The target is a bacterial PTS EIIB type-2 domain-containing protein.

Target sequence: MKKLSIISVCGSGTVTSSMIANKVKDLLEDNGYSASTVEVNPAGVDALLSSGTYDIIVHTSPLLADYDLPTINSVGFLTGMGEEEFIEKLLSTAKEIAGE

Starting antibody Fv, numbered sequentially along each chain: VH: QVQLVQSGAEVKKPGASVKVSCKASGYGSIYYAIHWVRQAPGQGLEWMGWIVIFLGNTNYAQKVQGRVTMTADTSTSTAYMDLRSLRSDDTAVYYCARTSEGGALGVWGQGTTVTVSS VL: DIVMTQTPLSLSVTPGQPASISCKSSQSLVDSRGRNRLYWYLQKPGQPPQLLIYEASNRDSGVPDRFSGSGSGTDFTLKISRVEAEDVGIYYCMQRFTEPATFGQGTKVEIK

Backbone model:
Amino acid sequence: MKKLSIISVCGSGTVTSSMIANKVKDLLEDNGYSASTVEVNPAGVDALLSSGTYDIIVHTSPLLADYDLPTINSVGFLTGMGEEEFIEKLLSTAKEIAGE
Amino acid sequence: QVQLVQSGAEVKKPGASVKVSCKASGYGSIYYAIHWVRQAPGQGLEWMGWIVIFLGNTNYAQKVQGRVTMTADTSTSTAYMDLRSLRSDDTAVYYCARTSEGGALGVWGQGTTVTVSS
Amino acid sequence: DIVMTQTPLSLSVTPGQPASISCKSSQSLVDSRGRNRLYWYLQKPGQPPQLLIYEASNRDSGVPDRFSGSGSGTDFTLKISRVEAEDVGIYYCMQRFTEPATFGQGTKVEIK
């Protein structure tokens, strides 16, 4: 079982934030990954990266910097528009990271 | 609306194989796991494993590892479960089920009865 | 593998009376997001299982509010506040905390 650590960048304290983190975790686990997701606002990303190791950033809020790991816009999980594109990008990225 | 439609009943002899299909329709079904669950007559439910149609990746229950192969056809949104070296205790109804909200097996096919008898 | 133990295995209920089914897991089902990975299904005679409750306490869409789930960790309960004739069948709990997914033995609910 391959492990993946995900940063979910959303507006903090919203139902949307928790929903995205849960949906991403569930989708990845449904596809055979052991996934953990943490929620953060854009200002908190640097602190997370300096204190831990992460594989993917998914975001509904604009990122404040260019980061050295894959970043994927997750707005499709909110709106339904572009949801399949987000799902395919996420799963393809996970496969690449796992060396498949 | 997500719907799973399975192939028809099968009668097989011991030592043969069976291939059951599960056609998934509805939004996004190729990205979520299609699980296979069987139920022997008068018995409970036994999980057999899953396949994701989009990636073709699988995971099999230890009890059936080595005898089962799950495959998929993305162009038809269909998952297949092939069980080999059939024994009489493989007689069961075989269900496919798709993951839904909260990780539940929320959508189930109608079931496929497989009877293994001499 | 996580063992799921249901009690009782059979239940005969007068219509309109409550019913309660217990499901105990051999280890905690709470995931890293704090969710209980526990699910309840009803299998009516001649039908595939149908989802009633996900994540221990959330009713699936279209499930009547006389069904409720509760519990956390290792001890879970499904309650039917007033049993109706259409509730007859076998109830299963299932865990998806870890693979293989495992089911309880089932609880057969009959009308008396």

All structures and effects on binding described here are computational predictions, not measurements.

## Variant 1: heavy-chain V52->L

The mutation V52->L lengthens a heavy-chain CDR-H2 side chain that rests against target N31. Predicted affinity decreases relative to the starting design, which is retained. No reliable binding pose emerges, so the contacts of the leucine are unknown. One possibility is that the space beside target N31 accommodates valine but not an extra carbon.

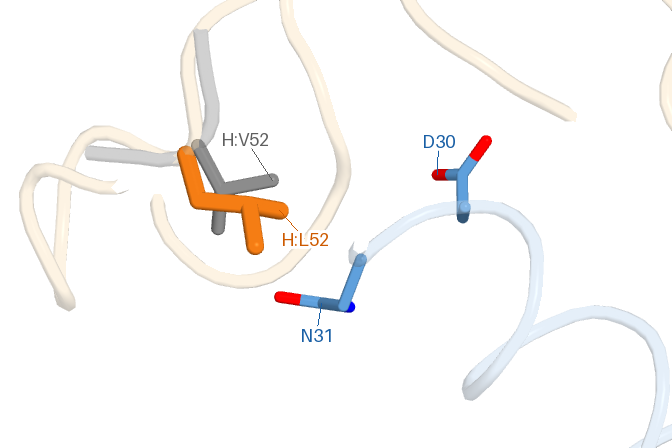
Heavy-chain V52->L near target D30 and N31, with the variant overlaid on the earlier pose, the old side chain in gray, the new one in orange and target residues in blue. Only one of the repeated predictions is pictured each time, with dashes for its possible hydrogen bonds; the text follows the consensus of the predictions, so the two can differ.

## Variant 2: light-chain R33->G

Light-chain R33, in CDR-L1, forms a salt bridge with target E39, hydrogen-bonds to target N22 and lies against target K25. With R33->G, the antibody is predicted to bind worse and cannot be placed on the target with confidence. Glycine has no side chain to supply these interactions, and it may also loosen the loop.

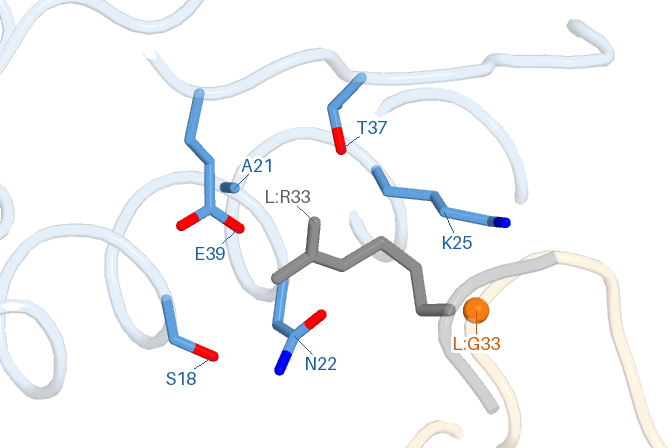
Light-chain R33->G with target S18, A21, N22, K25, T37 and E39.

## Variant 3: light-chain R35->H

R35->H replaces another light-chain CDR-L1 arginine, which touches target N22 and forms a salt bridge with target D26. Predicted affinity decreases, and the bound arrangement is uncertain. Histidine is shorter and mostly uncharged at neutral pH, so it is probably a poor partner for the aspartate.

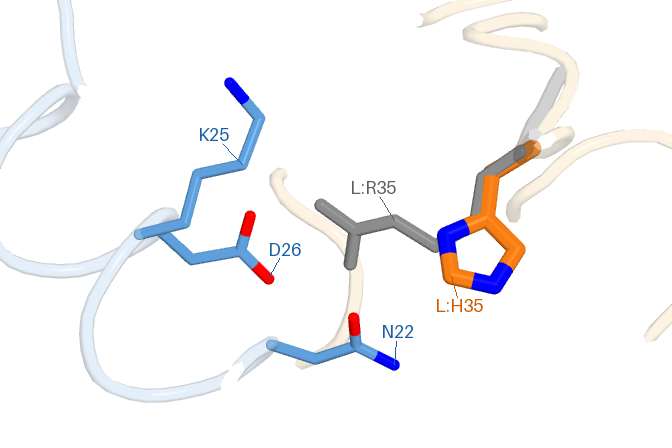
Light-chain R35->H, overlaid on the earlier pose, with target N22, K25 and D26.

## Variant 4: light-chain R35->W

The light-chain mutation R35->W puts a large aromatic ring in place of the same arginine, next to target N22 and D26. This variant is predicted to bind worse than the starting design and yields no dependable pose. The result suggests that bulk does not substitute for a positive charge opposite target D26.

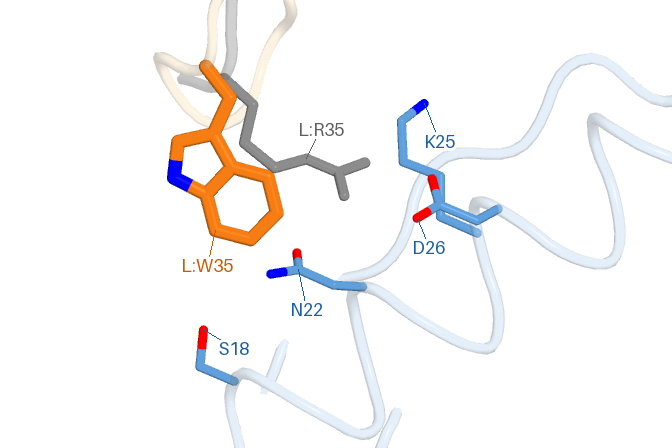
Light-chain R35->W, overlaid on the earlier pose, with target S18, N22, K25 and D26.

## Variant 5: heavy-chain V52->W

V52->W exchanges the compact heavy-chain valine beside target N31 for the largest side chain. Predicted affinity decreases, with no well-defined complex to inspect. Crowding is a plausible cause, since heavy-chain W50, L55 and N57 also gather around target N31.

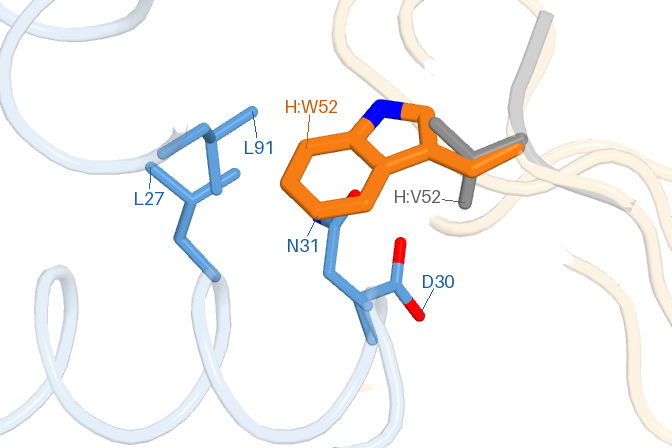
Heavy-chain V52->W, overlaid on the earlier pose, with target L27, D30, N31 and L91.

## Variant 6: heavy-chain Y31->R

Heavy-chain Y31, in CDR-H1, lies across target E84, I87, E88 and L91. It also hydrogen-bonds to target E88 and, through its backbone, to target N31. The Y31->R variant is predicted to bind worse, so the starting design remains the best design so far. Its placement on the target is unresolved. Although arginine could pair with the glutamates, it probably cannot replace the ring's broad contact with the nonpolar isoleucine and leucine.

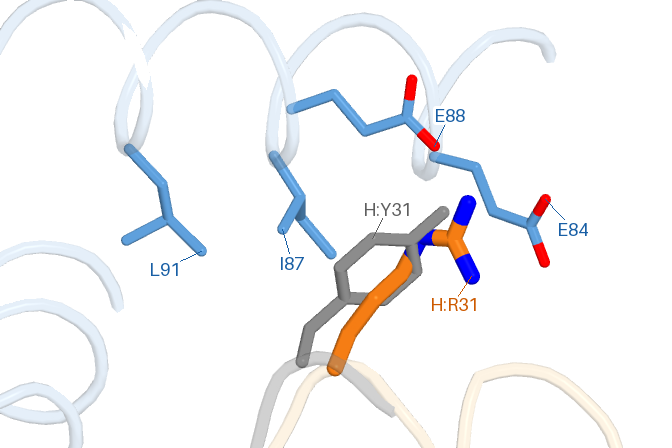
Heavy-chain Y31->R, overlaid on the earlier pose, with target E84, I87, E88 and L91.

## Variant 7: heavy-chain G28->L

G28->L adds a side chain at a heavy-chain CDR-H1 position that has no consistent contact with the target. Predicted affinity increases, and the mutation is carried forward. The leucine settles against target E83, E84 and I87, and the gain probably comes from covering nonpolar surface on this helix, including the carbon stems of the glutamates. Elsewhere, light-chain S32 gains a hydrogen bond to target K25, while heavy-chain Y27 loses contact with target E83.

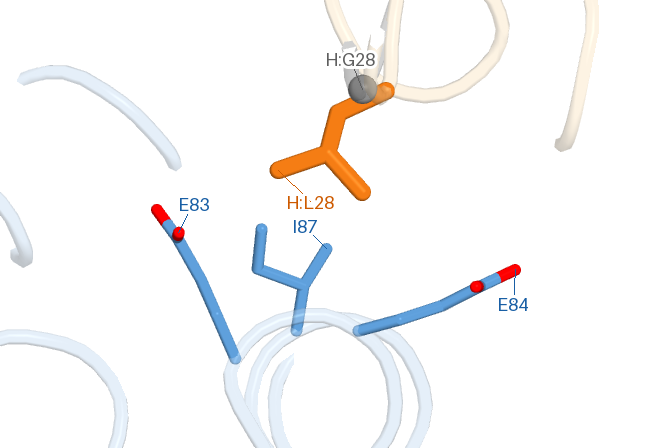
Heavy-chain G28->L with target E83, E84 and I87.

## Variant 8: heavy-chain L28->E

L28->E places a carboxylate where the new heavy-chain leucine meets target E83, E84 and I87. The variant is predicted to bind worse than the best design so far, and leucine stays. No trustworthy pose is obtained, but repulsion from the two target glutamates and loss of nonpolar contact are both likely.

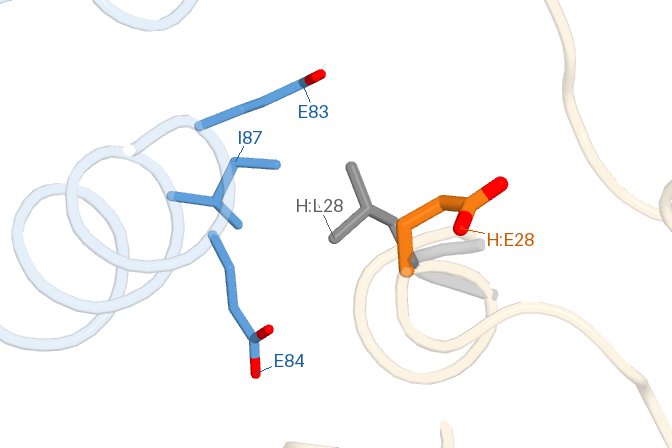
Heavy-chain L28->E with target E83, E84 and I87.

## Variant 9: heavy-chain A33->G

Heavy-chain A33, in CDR-H1, touches target D30 and makes a backbone hydrogen bond to it. When A33->G removes its methyl group, predicted affinity increases, and this variant becomes the best design so far. Glycine keeps the hydrogen bond but gives up the packing, so the contacts alone do not explain the gain. A smaller, more flexible residue may let the backbone meet the aspartate with less strain.

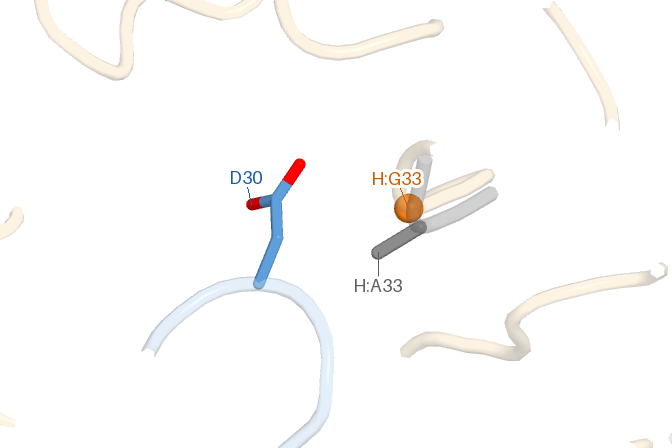
Heavy-chain A33->G with target D30.

## Variant 10: heavy-chain L28->I

In the best design so far, heavy-chain L28 contacts target E83 and E84, and L28->I moves its branch point next to the backbone. Predicted affinity decreases, so leucine is retained. Isoleucine reaches target I87 as well as both glutamates, and heavy-chain Y27 gains contact with target E84. These added contacts do not account for the decrease, which may instead reflect a poorer fit of the beta-branched residue in the loop.

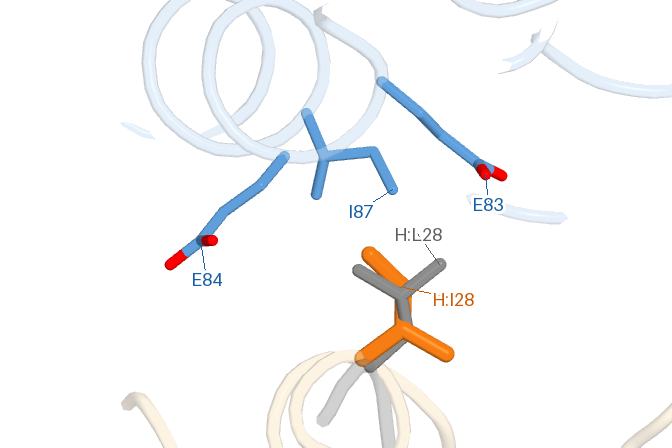
Heavy-chain L28->I with target E83, E84 and I87.

## Variant 11: heavy-chain G103->L

G103->L alters a heavy-chain CDR-H3 glycine that only grazes target D26. The resulting antibody is predicted to bind better, and the mutation is kept. Leucine lies against target D26 and D30, one helical turn apart, and probably fills space that glycine leaves empty. Light-chain R33 also adjusts, gaining packing against target A21 and N22 and a hydrogen bond to target T37 while losing its packing against target E39. Part of the benefit may therefore be indirect.

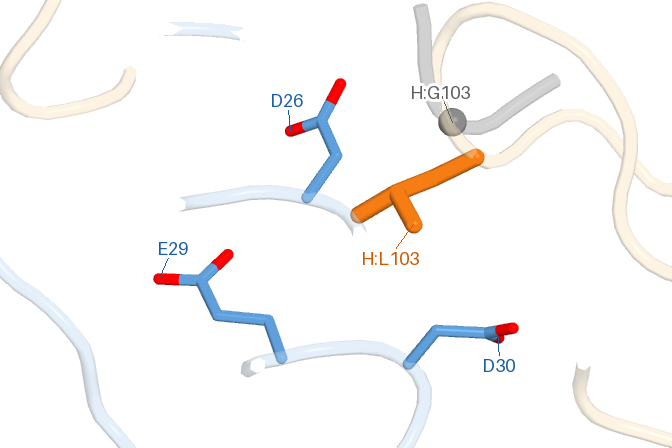
Heavy-chain G103->L with target D26, E29 and D30.

## Variant 12: heavy-chain V52->H

V52->H introduces a polar ring at the heavy-chain valine that abuts target N31. Predicted affinity decreases sharply, and valine stays. As with leucine and tryptophan, no convincing pose is found. All three replacements are larger than valine despite their different chemistry, which points to a size limit at this position.

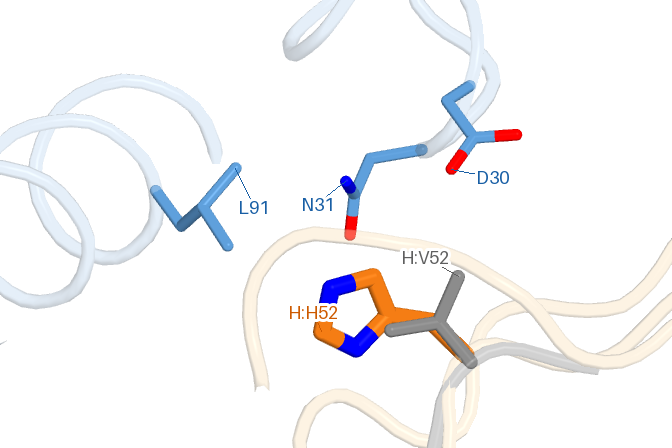
Heavy-chain V52->H, overlaid on the earlier pose, with target D30, N31 and L91.

## Variant 13: light-chain D31->E

Light-chain D31, in CDR-L1, makes only marginal contact with target K25, and D31->E extends it by one methylene without changing its charge. Predicted affinity increases, making this the best design so far. The glutamate forms a salt bridge with target K25, apparently because it has the reach that aspartate lacks. The gain comes even though light-chain R37 now lies near the like-charged target K25 and light-chain R33 loses its packing against target N22.

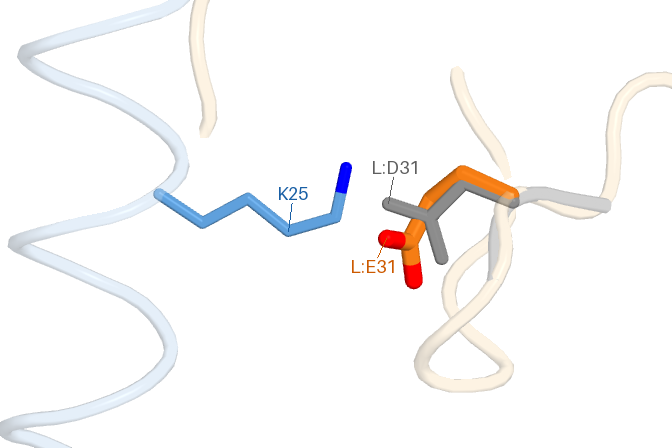
Light-chain D31->E with target K25.

## Variant 14: light-chain R35->Q

R35->Q substitutes a neutral amide for the light-chain arginine that contacts target N22 and pairs with target D26. The variant is predicted to bind worse and is set aside. Glutamine loses the salt bridge and only brushes target N22, although light-chain R37 is no longer close to the positive charge of target K25. Together with the histidine and tryptophan results, this suggests that the position needs a long, positively charged side chain.

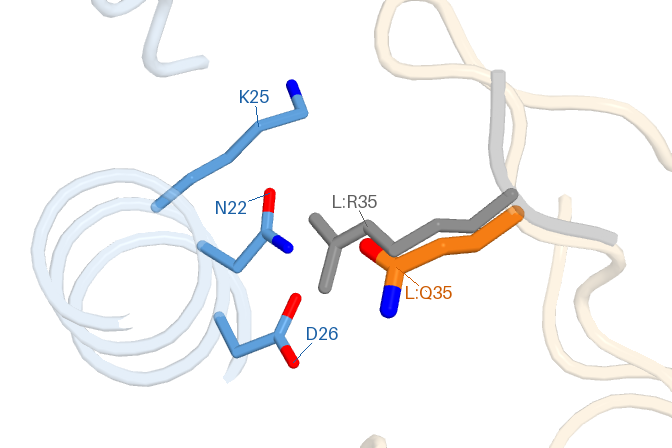
Light-chain R35->Q with target N22, K25 and D26.

## Variant 15: heavy-chain T99->P

Heavy-chain T99, in CDR-H3, both touches and hydrogen-bonds to target D30. With T99->P, predicted affinity decreases, and threonine is retained. Proline still touches the aspartate, but it has neither a hydroxyl nor a backbone NH to donate, and the missing hydrogen bond is the likely cost. In the light chain, S32 gains a hydrogen bond to target K25 and R37 no longer sits near that lysine, evidently without compensating.

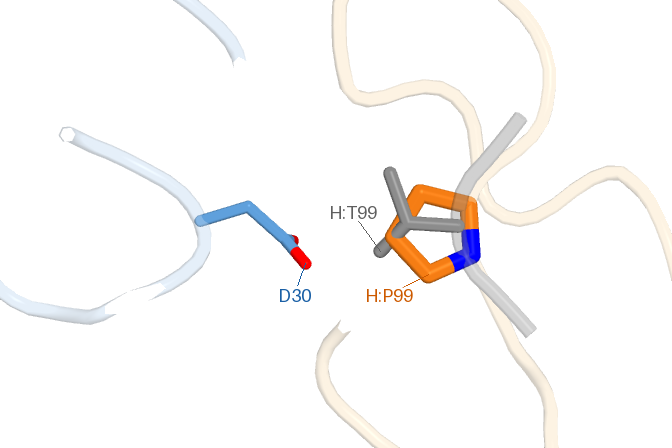
Heavy-chain T99->P with target D30.

## Variant 16: heavy-chain W50->R

W50->R replaces the heavy-chain CDR-H2 tryptophan that covers target N31 and G32, where a helix gives way to a loop. This variant is predicted to bind far worse and is not kept. The arginine makes neither contact and instead hydrogen-bonds to the backbone of target G80, which suggests a shifted pose. A flexible, charged side chain probably cannot reproduce the flat surface that tryptophan presents to the helix end.

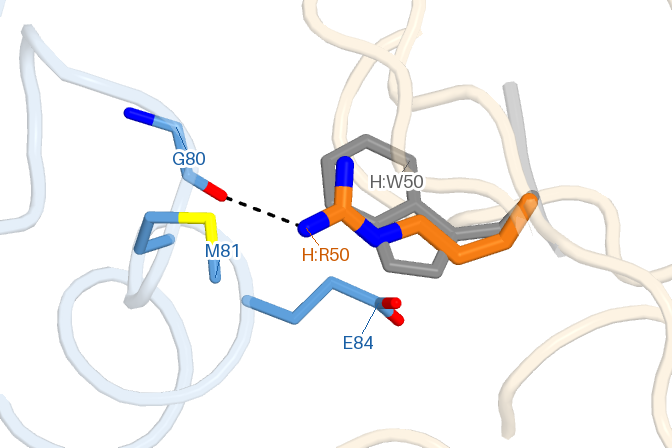
Heavy-chain W50->R, with the earlier antibody overlaid on the new pose, beside target G80, M81 and E84.

## Variant 17: heavy-chain F54->Y

F54->Y adds a hydroxyl to a heavy-chain CDR-H2 ring that rests on target E88 and L91. Predicted affinity is essentially unchanged, and phenylalanine stays. Tyrosine touches the same residues and adds no hydrogen bond to the target, so the shared ring appears to provide the useful contact.

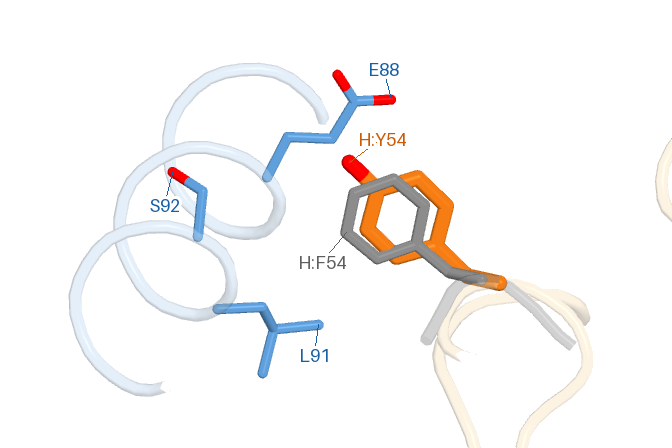
Heavy-chain F54->Y with target E88, L91 and S92.

## The final design and what the predictions favor

The best design overall combines heavy-chain G28->L/A33->G/G103->L with light-chain D31->E. It is predicted to bind far better than the starting design, and its interface is modelled with confidence.

Final sequence: VH: QVQLVQSGAEVKKPGASVKVSCKASGYLSIYYGIHWVRQAPGQGLEWMGWIVIFLGNTNYAQKVQGRVTMTADTSTSTAYMDLRSLRSDDTAVYYCARTSEGLALGVWGQGTTVTVSS VL: DIVMTQTPLSLSVTPGQPASISCKSSQSLVESRGRNRLYWYLQKPGQPPQLLIYEASNRDSGVPDRFSGSGSGTDFTLKISRVEAEDVGIYYCMQRFTEPATFGQGTKVEIK

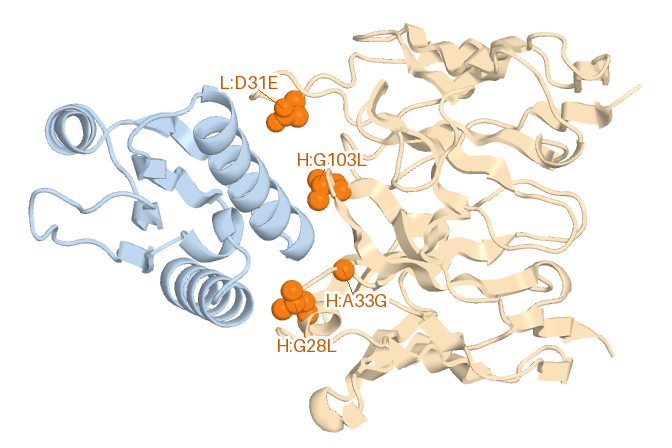
The whole final complex, with the target in pale blue, the antibody in pale orange and the side chains that differ from the start as orange spheres.

Along the target helix bearing K25, D26 and D30, the predictions favor complementary charges with enough reach. Light-chain E31 pairs with target K25, light-chain R35 and R37 with target D26, and light-chain R96 with target D30, while light-chain R33 extends to target E39 on a nearby strand. The roles of light-chain R37 and R96 rest on modelled contacts alone, as neither is mutated. Around target D30, the preferred heavy-chain residues are glycine at 33, a hydrogen-bond donor such as threonine at 99 and a space-filling leucine at 103.

At target N31 and G32, the predictions favor the broad ring of heavy-chain W50 beside a compact heavy-chain V52. On the target helix spanning E83 to L91, they favor nonpolar and aromatic packing despite the many glutamates, with leucine at heavy-chain position 28, tyrosine at 31 and either phenylalanine or tyrosine at 54.

The changes to avoid, according to these predictions, are removing the light-chain arginines at 33 or 35, enlarging heavy-chain V52, placing proline at heavy-chain 99, and introducing glutamate or isoleucine at heavy-chain 28 or arginine at heavy-chain 31 or 50. Most gains in predicted affinity come from extending residues that scarcely reach the target while preserving the established salt bridges, hydrogen bonds and aromatic contacts.